Client: Which surface of the target does this nanobody cover?

Consultant: A largely helical, alanine-rich patch and its adjoining loops on a phospholipid transport system transporter-binding protein from Gammaproteobacteria. All structures and binding changes here are computed, not measured.

Client: The target sequence is: MSERFTLEHRSDTQARVCGRIDVDNAARALAAGEPLSVARGRLEIDLKDLQSADSVTLAVLLAWSARARRSGGELVYRDVSPRLRSIAHLSDAEGLLGIESRDN

The starting nanobody is: EVQLVESGGRLVRTGGSLRLSCAASGSTISDYVVGWFRQAPGKEREVVALISGSGDDTWHADFVKGRFTISRDNAKNTVYLQMNSLKPEDTAVYYCAAATRYSDEQYWGQGTQVTVSS

Predicted complex (target, then binder):
């Protein structure tokens, strides 16, 4: 199976990312995110099958989120891996990813 | 299909400023998302800033917050990175890259060296 990332819409409000984002596909990954703000509202992005969890991956996700917010929408990331959540926490980026640690 | 040439990298002192240019040929750069990337010695390449084809949407990495600004001049087919308040940790080779959603290709320039001395 290919280890390349894919981005697929499952509905007008839900999308899914699979595979890996790295420096060799980062510009393409960023370009692929252009339509993610199409509904001018909220789009949930499922990260369960995202296999990469490094600083390049975080940068792409943050850029997608920033673009959506500047376009009047918001991305909400779901199923963020423990490693990616840890990197986001160290960078004070948890809020920008839309992950909240209020489990109670 | 698009060819990118970076320029403007040089040695500067801490606190100084530089403006990098990414000149495009072979295609109209306005069709492309463009990013600036950098690779410091001993580190992996990282994303610095991004700009949409229209220039209306930009993103900057937290490590350059408020100091670097990406911009574009589509009439000149060129994308810029204005770098202010430079620090030694900004020392790296800086690359521009361009991509569209219509292609799997990611086009890179050759890079330009920025060195920030103490």
């Amino acid at each position: 199976m290919s280890e390349r990332f894919t981005l697929e819409h499952r509905s007008d409000t839900q999308a899914r990312v699979c595979g890996r984002i790295d420096v060799d596909n980062a510009a393409r990954a960023l370009a692929a995110g252009e339509p993610l703000s199409v509904a001018r509202g909220r789009l949930e992005i499922d990260l369960k099958d995202l296999q990469s969890a490094d600083s390049v991956t975080l940068a792409v996700l943050l850029a997608w989120s920033a673009r959506a917010r500047r376009s009047g929408g918001e991305l909400v990331y779901r199923d963020v891996s423990p490693r990616l959540r840890s990197i986001a926490h160290l960078s004070d980026a948890e809020g920008l990813l839309g992950i909240e640690s209020r489990d109670n | 299909e698009v060819q990118l040439v970076e320029s403007g990298g040089r040695l500067v002192r801490t606190g100084g400023s530089l403006r990098l240019s990414c000149a495009a040929s072979g295609s109209t750069i306005s069709d492309y998302v463009v990013g600036w990337f950098r690779q410091a010695p001993g580190k992996e390449r990282e994303v610095v800033a991004l700009i949409s084809g229209s220039g209306d949407d930009t993103w900057h990495a937290d490590f350059v917050k408020g100091r670097f600004t990406i911009s574009r001049d589509n009439a000149k087919n060129t994308v810029y990175l204005q770098m202010n308040s430079l620090k030694p940790e900004d020392t790296a080779v800086y690359y521009c890259a361009a991509a569209t959603r219509y292609s799997d290709e990611q086009y890179w320039g050759q890079g330009t060296q920025v060195t920030v001395s103490s």

Numbering runs sequentially along each chain, with no antibody scheme. What do binder substitutions V33E, T58E and D104Q do together?

Consultant: They are predicted to destabilize the complex. In CDR1, V33 rests against target A31, while T58 in CDR2 has no steady partner and D104 in CDR3 grazes target R4 and R28. The candidate has no reliable placement. A charge beside alanine may be unfavorable, but that substitution is not isolated.

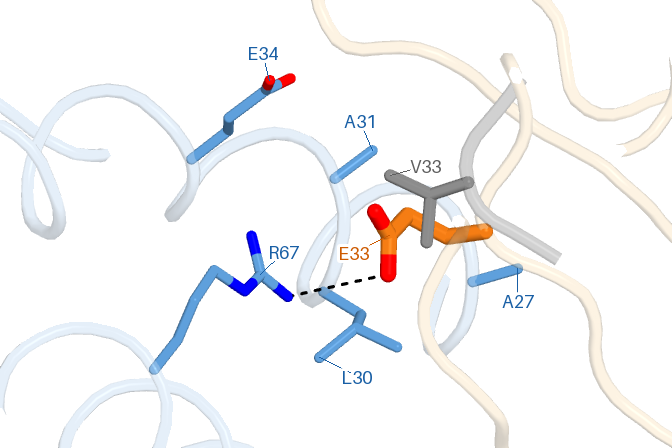
V33E near target A31 and E34, with the old side chain gray, the new one orange and target residues blue. In every panel, a dashed line is a polar contact in that particular model; the text follows the consensus of the predictions, so the two can differ.

Client: What about A99S, D104G and Q106D in CDR3?

Consultant: The modelled interaction gets weaker. Binder A99 lies against target A27 and R28, and Q106 hydrogen-bonds to the backbone of target V23, A26, A27 and R28, where a loop enters a helix. No dependable arrangement emerges afterward, possibly because aspartate is shorter than glutamine and cannot donate hydrogen bonds.

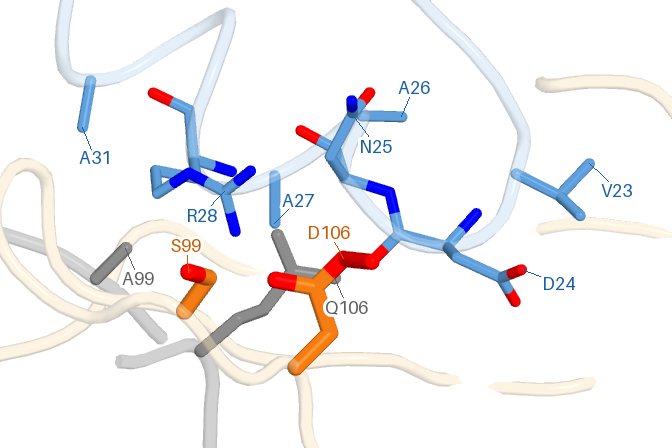
Q106D and A99S beside target V23 through R28.

Client: And R101K alone?

Consultant: This candidate is expected to be a weaker binder. R101 in CDR3 forms a salt bridge with target E34, and with lysine the docking becomes uncertain. Keeping the positive charge is apparently not enough.

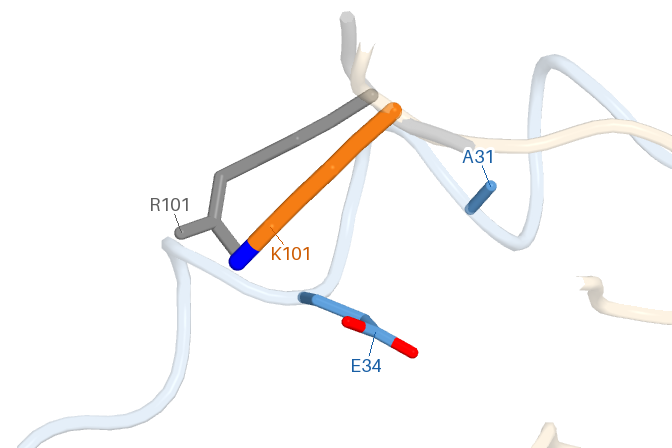
R101K with target A31 and E34.

Client: How do V33Y, D56G and Q106D fare?

Consultant: The prediction is a destabilized complex. A large ring replaces the valine beside target A31, CDR2 loses an aspartate that brushes target R70, and the backbone-binding glutamine goes. The nanobody cannot be placed convincingly, and the three effects cannot be separated.

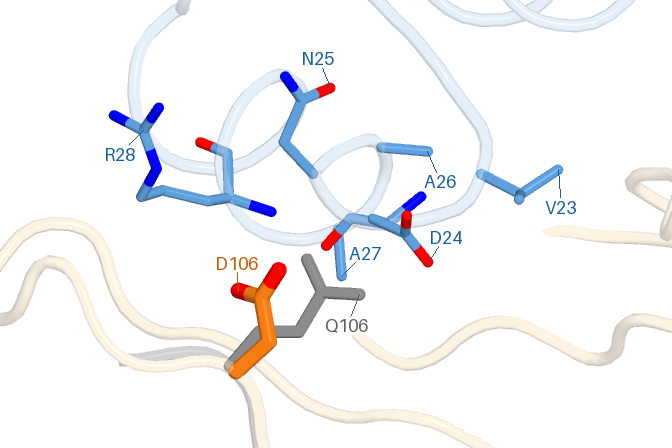
Q106D alongside target V23 through R28.

Client: What does Q106V do by itself?

Consultant: It weakens the modelled interaction, so the starting design remains the running best. Valine has no side-chain amide to bond with the target backbone around A26 and A27, which probably explains why no clear binding mode appears.

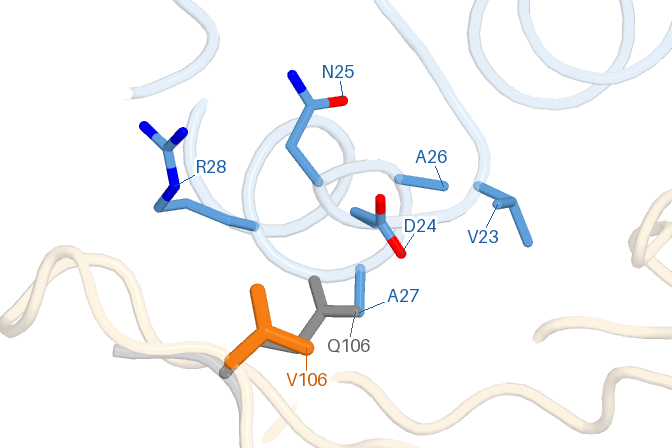
Q106V facing target V23 through R28.

Client: And D57Y in CDR2?

Consultant: It is predicted to stabilize the complex greatly and becomes the running best. Aspartate leans on target R67, whereas tyrosine covers target L30, A63 and A66 and hydrogen-bonds to the A63 backbone. The ring likely suits this nonpolar patch. Binder D56 also gains a salt bridge with target R67, and binder D104 a backbone hydrogen bond to target R28.

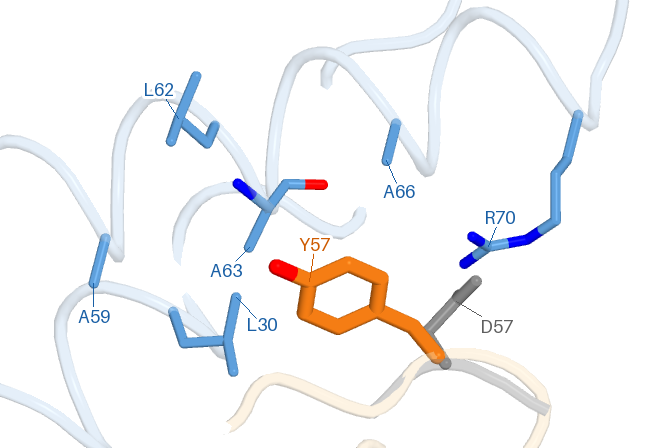
D57Y among target L30, A63 and A66, with the old binder laid onto the new pose.

Client: With Y57 carried forward, what about A99W, S103Q and Q106R?

Consultant: A much weaker binder is expected, with no trustworthy docking. All three side chains grow: A99 sits against target A27 and R28, S103 skims R28, and Q106 binds the nearby target backbone, now including D24. Crowding is a plausible cause.

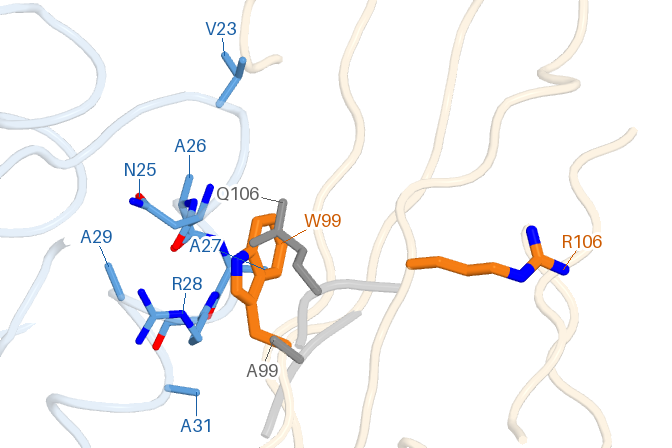
Q106R and A99W near target V23, A27 and R28, with the variant laid onto the earlier design's pose.

Client: What happens with V33Y, Y57D and Q106E?

Consultant: The modelled interaction gets far weaker. This candidate removes the ring covering target L30, A63 and A66, enlarges the residue against target A27, L30 and A31, and turns the backbone-binding amide into an acid. Its position is unresolved, and any of these could contribute.

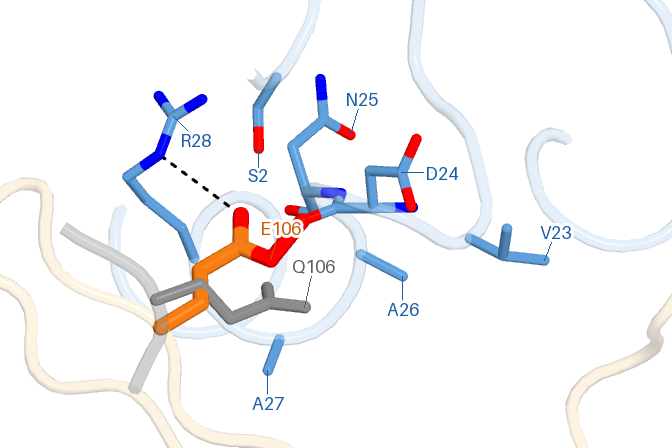
Q106E with target S2 and V23 through R28.

Client: How about Q106M?

Consultant: It is predicted to destabilize the complex severely. Methionine has roughly glutamine's reach but cannot reproduce its hydrogen bonds to the target backbone. No settled arrangement results, suggesting that filling the space is insufficient.

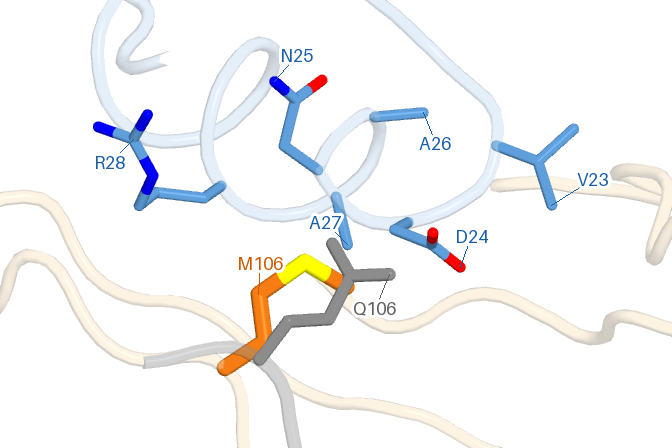
Q106M next to target V23 through R28.

Client: And A99Q?

Consultant: That is expected to be a far weaker binder. Alanine's methyl group fits against target A27 and R28, while the glutamine version has no reliable placement. There is probably little room for a longer, polar side chain.

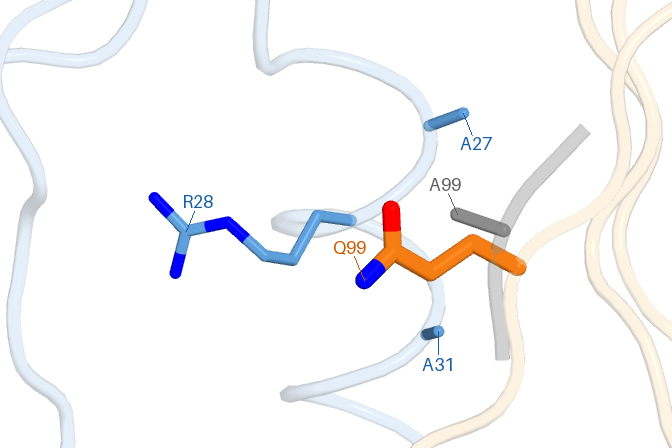
A99Q with target A27, R28 and A31.

Client: What does S52W in CDR2 do?

Consultant: The modelled interaction gets weaker. Serine only grazes target R67, while tryptophan presses against target L30, A63 and R67. However, binder D56 loses salt bridges with target R67 and R70, and binder Y57 loses its packing against target A63. The new ring seems to displace more than it contributes.

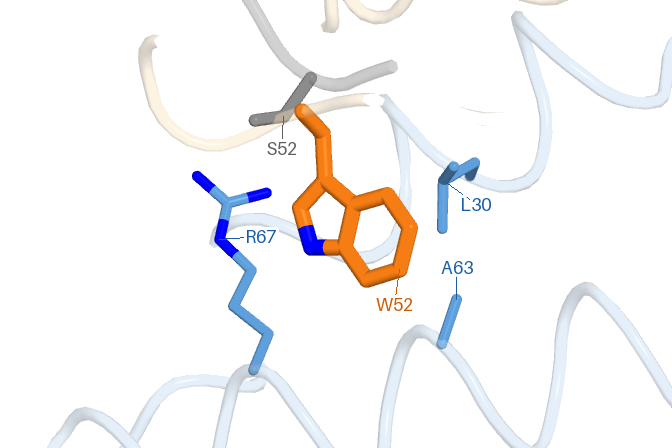
S52W among target L30, A63 and R67.

Client: What about Q106E on its own?

Consultant: A large destabilization is predicted, and the docking is uncertain. Glutamate keeps glutamine's shape but trades its hydrogen-bond donor for a negative charge. The target's backbone carbonyls may need that donor.

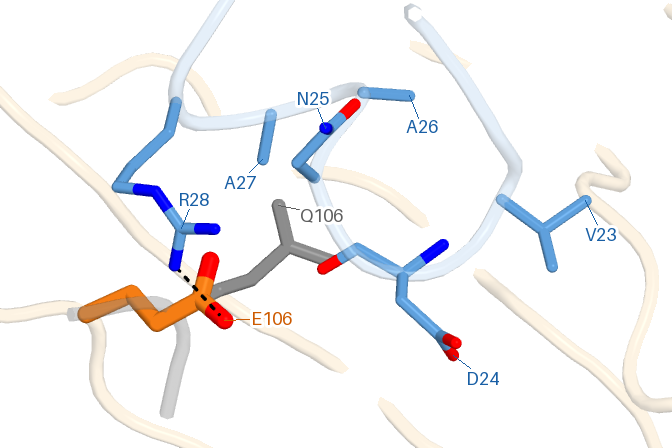
Q106E beside target V23 through R28.

Client: And G53S?

Consultant: This candidate is expected to be a stronger binder and becomes the running best. Glycine at this CDR2 position has no lasting contact, whereas serine hydrogen-bonds to target E34 through both backbone and side chain. Those bonds apparently outweigh losing the salt bridge between binder D56 and target R67.

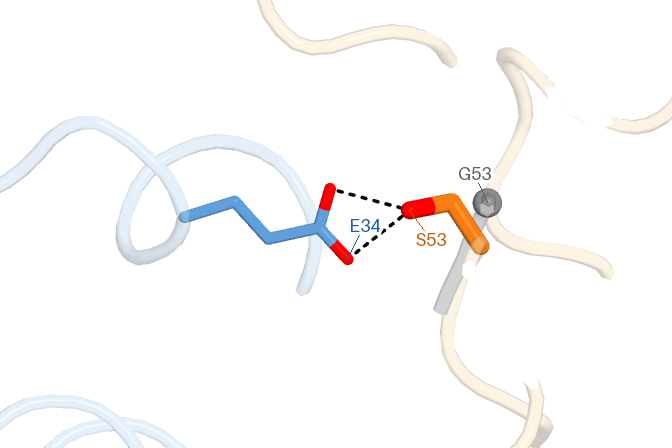
G53S with target E34.

Client: With S53 and Y57 in place, how does Q106D fare?

Consultant: The modelled interaction gets much weaker, with no clear binding mode. Aspartate probably lacks both the reach and the donor for glutamine's bonds to the target backbone. Here it is the only substitution, so it suffices to cause the loss.

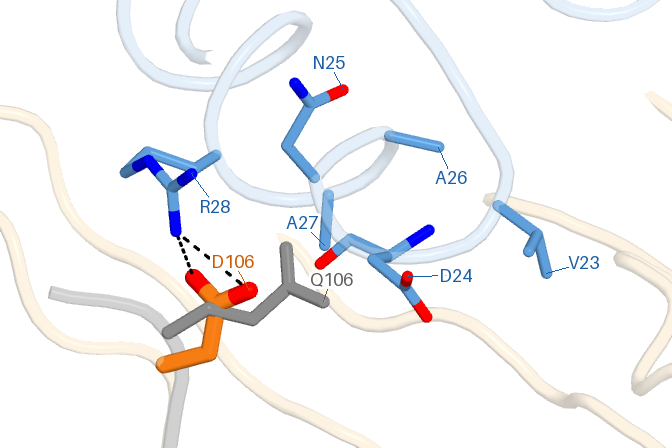
Q106D near target V23 through R28.

Client: What about W59V, R101N and Q106K?

Consultant: Together they are predicted to destabilize the complex greatly. In the running best, W59 in CDR2 covers target S55, V56 and A59, R101 rests against target P35, and Q106 holds the target backbone. Valine offers less surface and lysine cannot accept hydrogen bonds, but without a dependable structure or separate tests, the cause stays open.

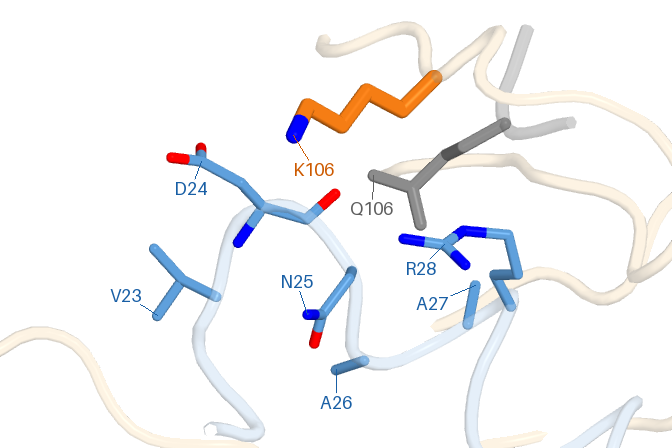
Q106K facing target V23 through R28.

Client: And V33T, R101P and D104H?

Consultant: The modelled interaction gets stronger, making this the running best. T33 keeps valine's contacts with target A27, L30 and A31 and adds a hydrogen bond to target E34. P101 retains contact with target P35 and adds A31. H104 gives up the backbone hydrogen bond to target R28 and merely brushes it, while binder Q106 gains packing against target D24. Threonine's hydroxyl on a valine-like shape and proline's compact ring may both help, but no substitution can take sole credit.

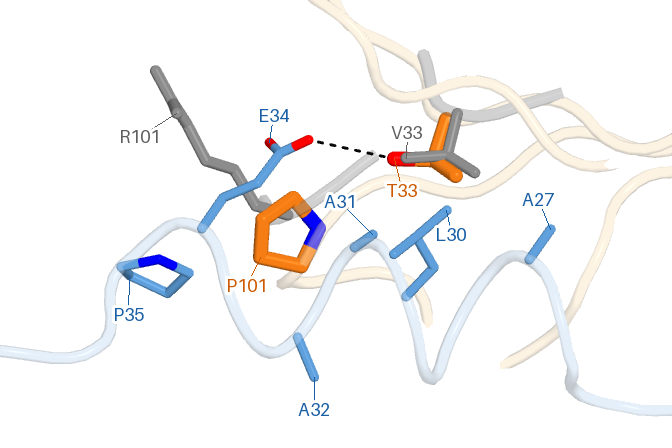
V33T and R101P near target A27, L30, A31, E34 and P35.

Client: From there, what do T33I, G35Q and Y57M do?

Consultant: They are expected to give a much weaker binder, which cannot be positioned reliably. Isoleucine lacks the hydroxyl that bonds to target E34, and glutamine adds bulk where binder G35 just reaches target A27. Methionine replaces the tyrosine that covers target L30 and A63 and now bonds to the target A59 backbone. Each could contribute.

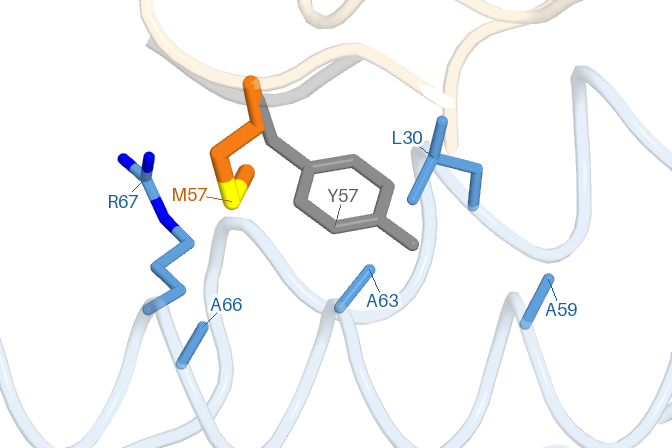
Y57M near target L30, A59 and A63, with the variant laid onto the earlier design's pose.

Client: Which design is best overall?

Consultant: The one carrying V33T, G53S, D57Y, R101P and D104H. It is expected to be a far stronger binder than the start, and its interface is confidently predicted. Its sequence is: EVQLVESGGRLVRTGGSLRLSCAASGSTISDYTVGWFRQAPGKEREVVALISSSGDYTWHADFVKGRFTISRDNAKNTVYLQMNSLKPEDTAVYYCAAATPYSHEQYWGQGTQVTVSS

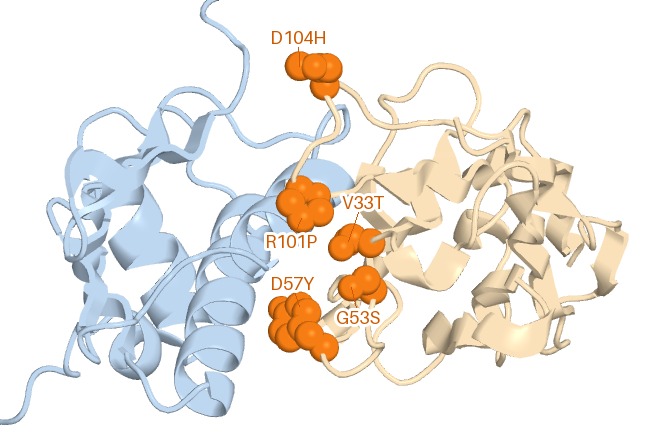
The whole final complex, with the target pale blue, the binder pale orange and side chains that differ from the start as orange spheres.

Client: So what does this target want from a binder?

Consultant: The predictions favor glutamine at binder position 106, bonding to the target backbone between V23 and R28, and a small alanine at 99 against target A27 and R28. They favor tyrosine at 57 over target L30 and A63, and serine at 53 bonding to target E34. Threonine at 33, also reaching E34, and proline at 101, against target A31 and P35, are supported only as a group with H104.

Around these, binder framework residues F37, R45 and V47 cover target V23. In CDR2, L50 meets target A26 and L30, W59 meets target A59, and D56 pairs with target R70, though none of these is tested alone.

The predictions argue against acidic or nonpolar replacements for binder Q106, and basic ones also fare poorly, though only combinations test them. They likewise disfavor a long side chain at 99, lysine at 101, and tryptophan at 52, where added contact appears to come at its neighbors' expense.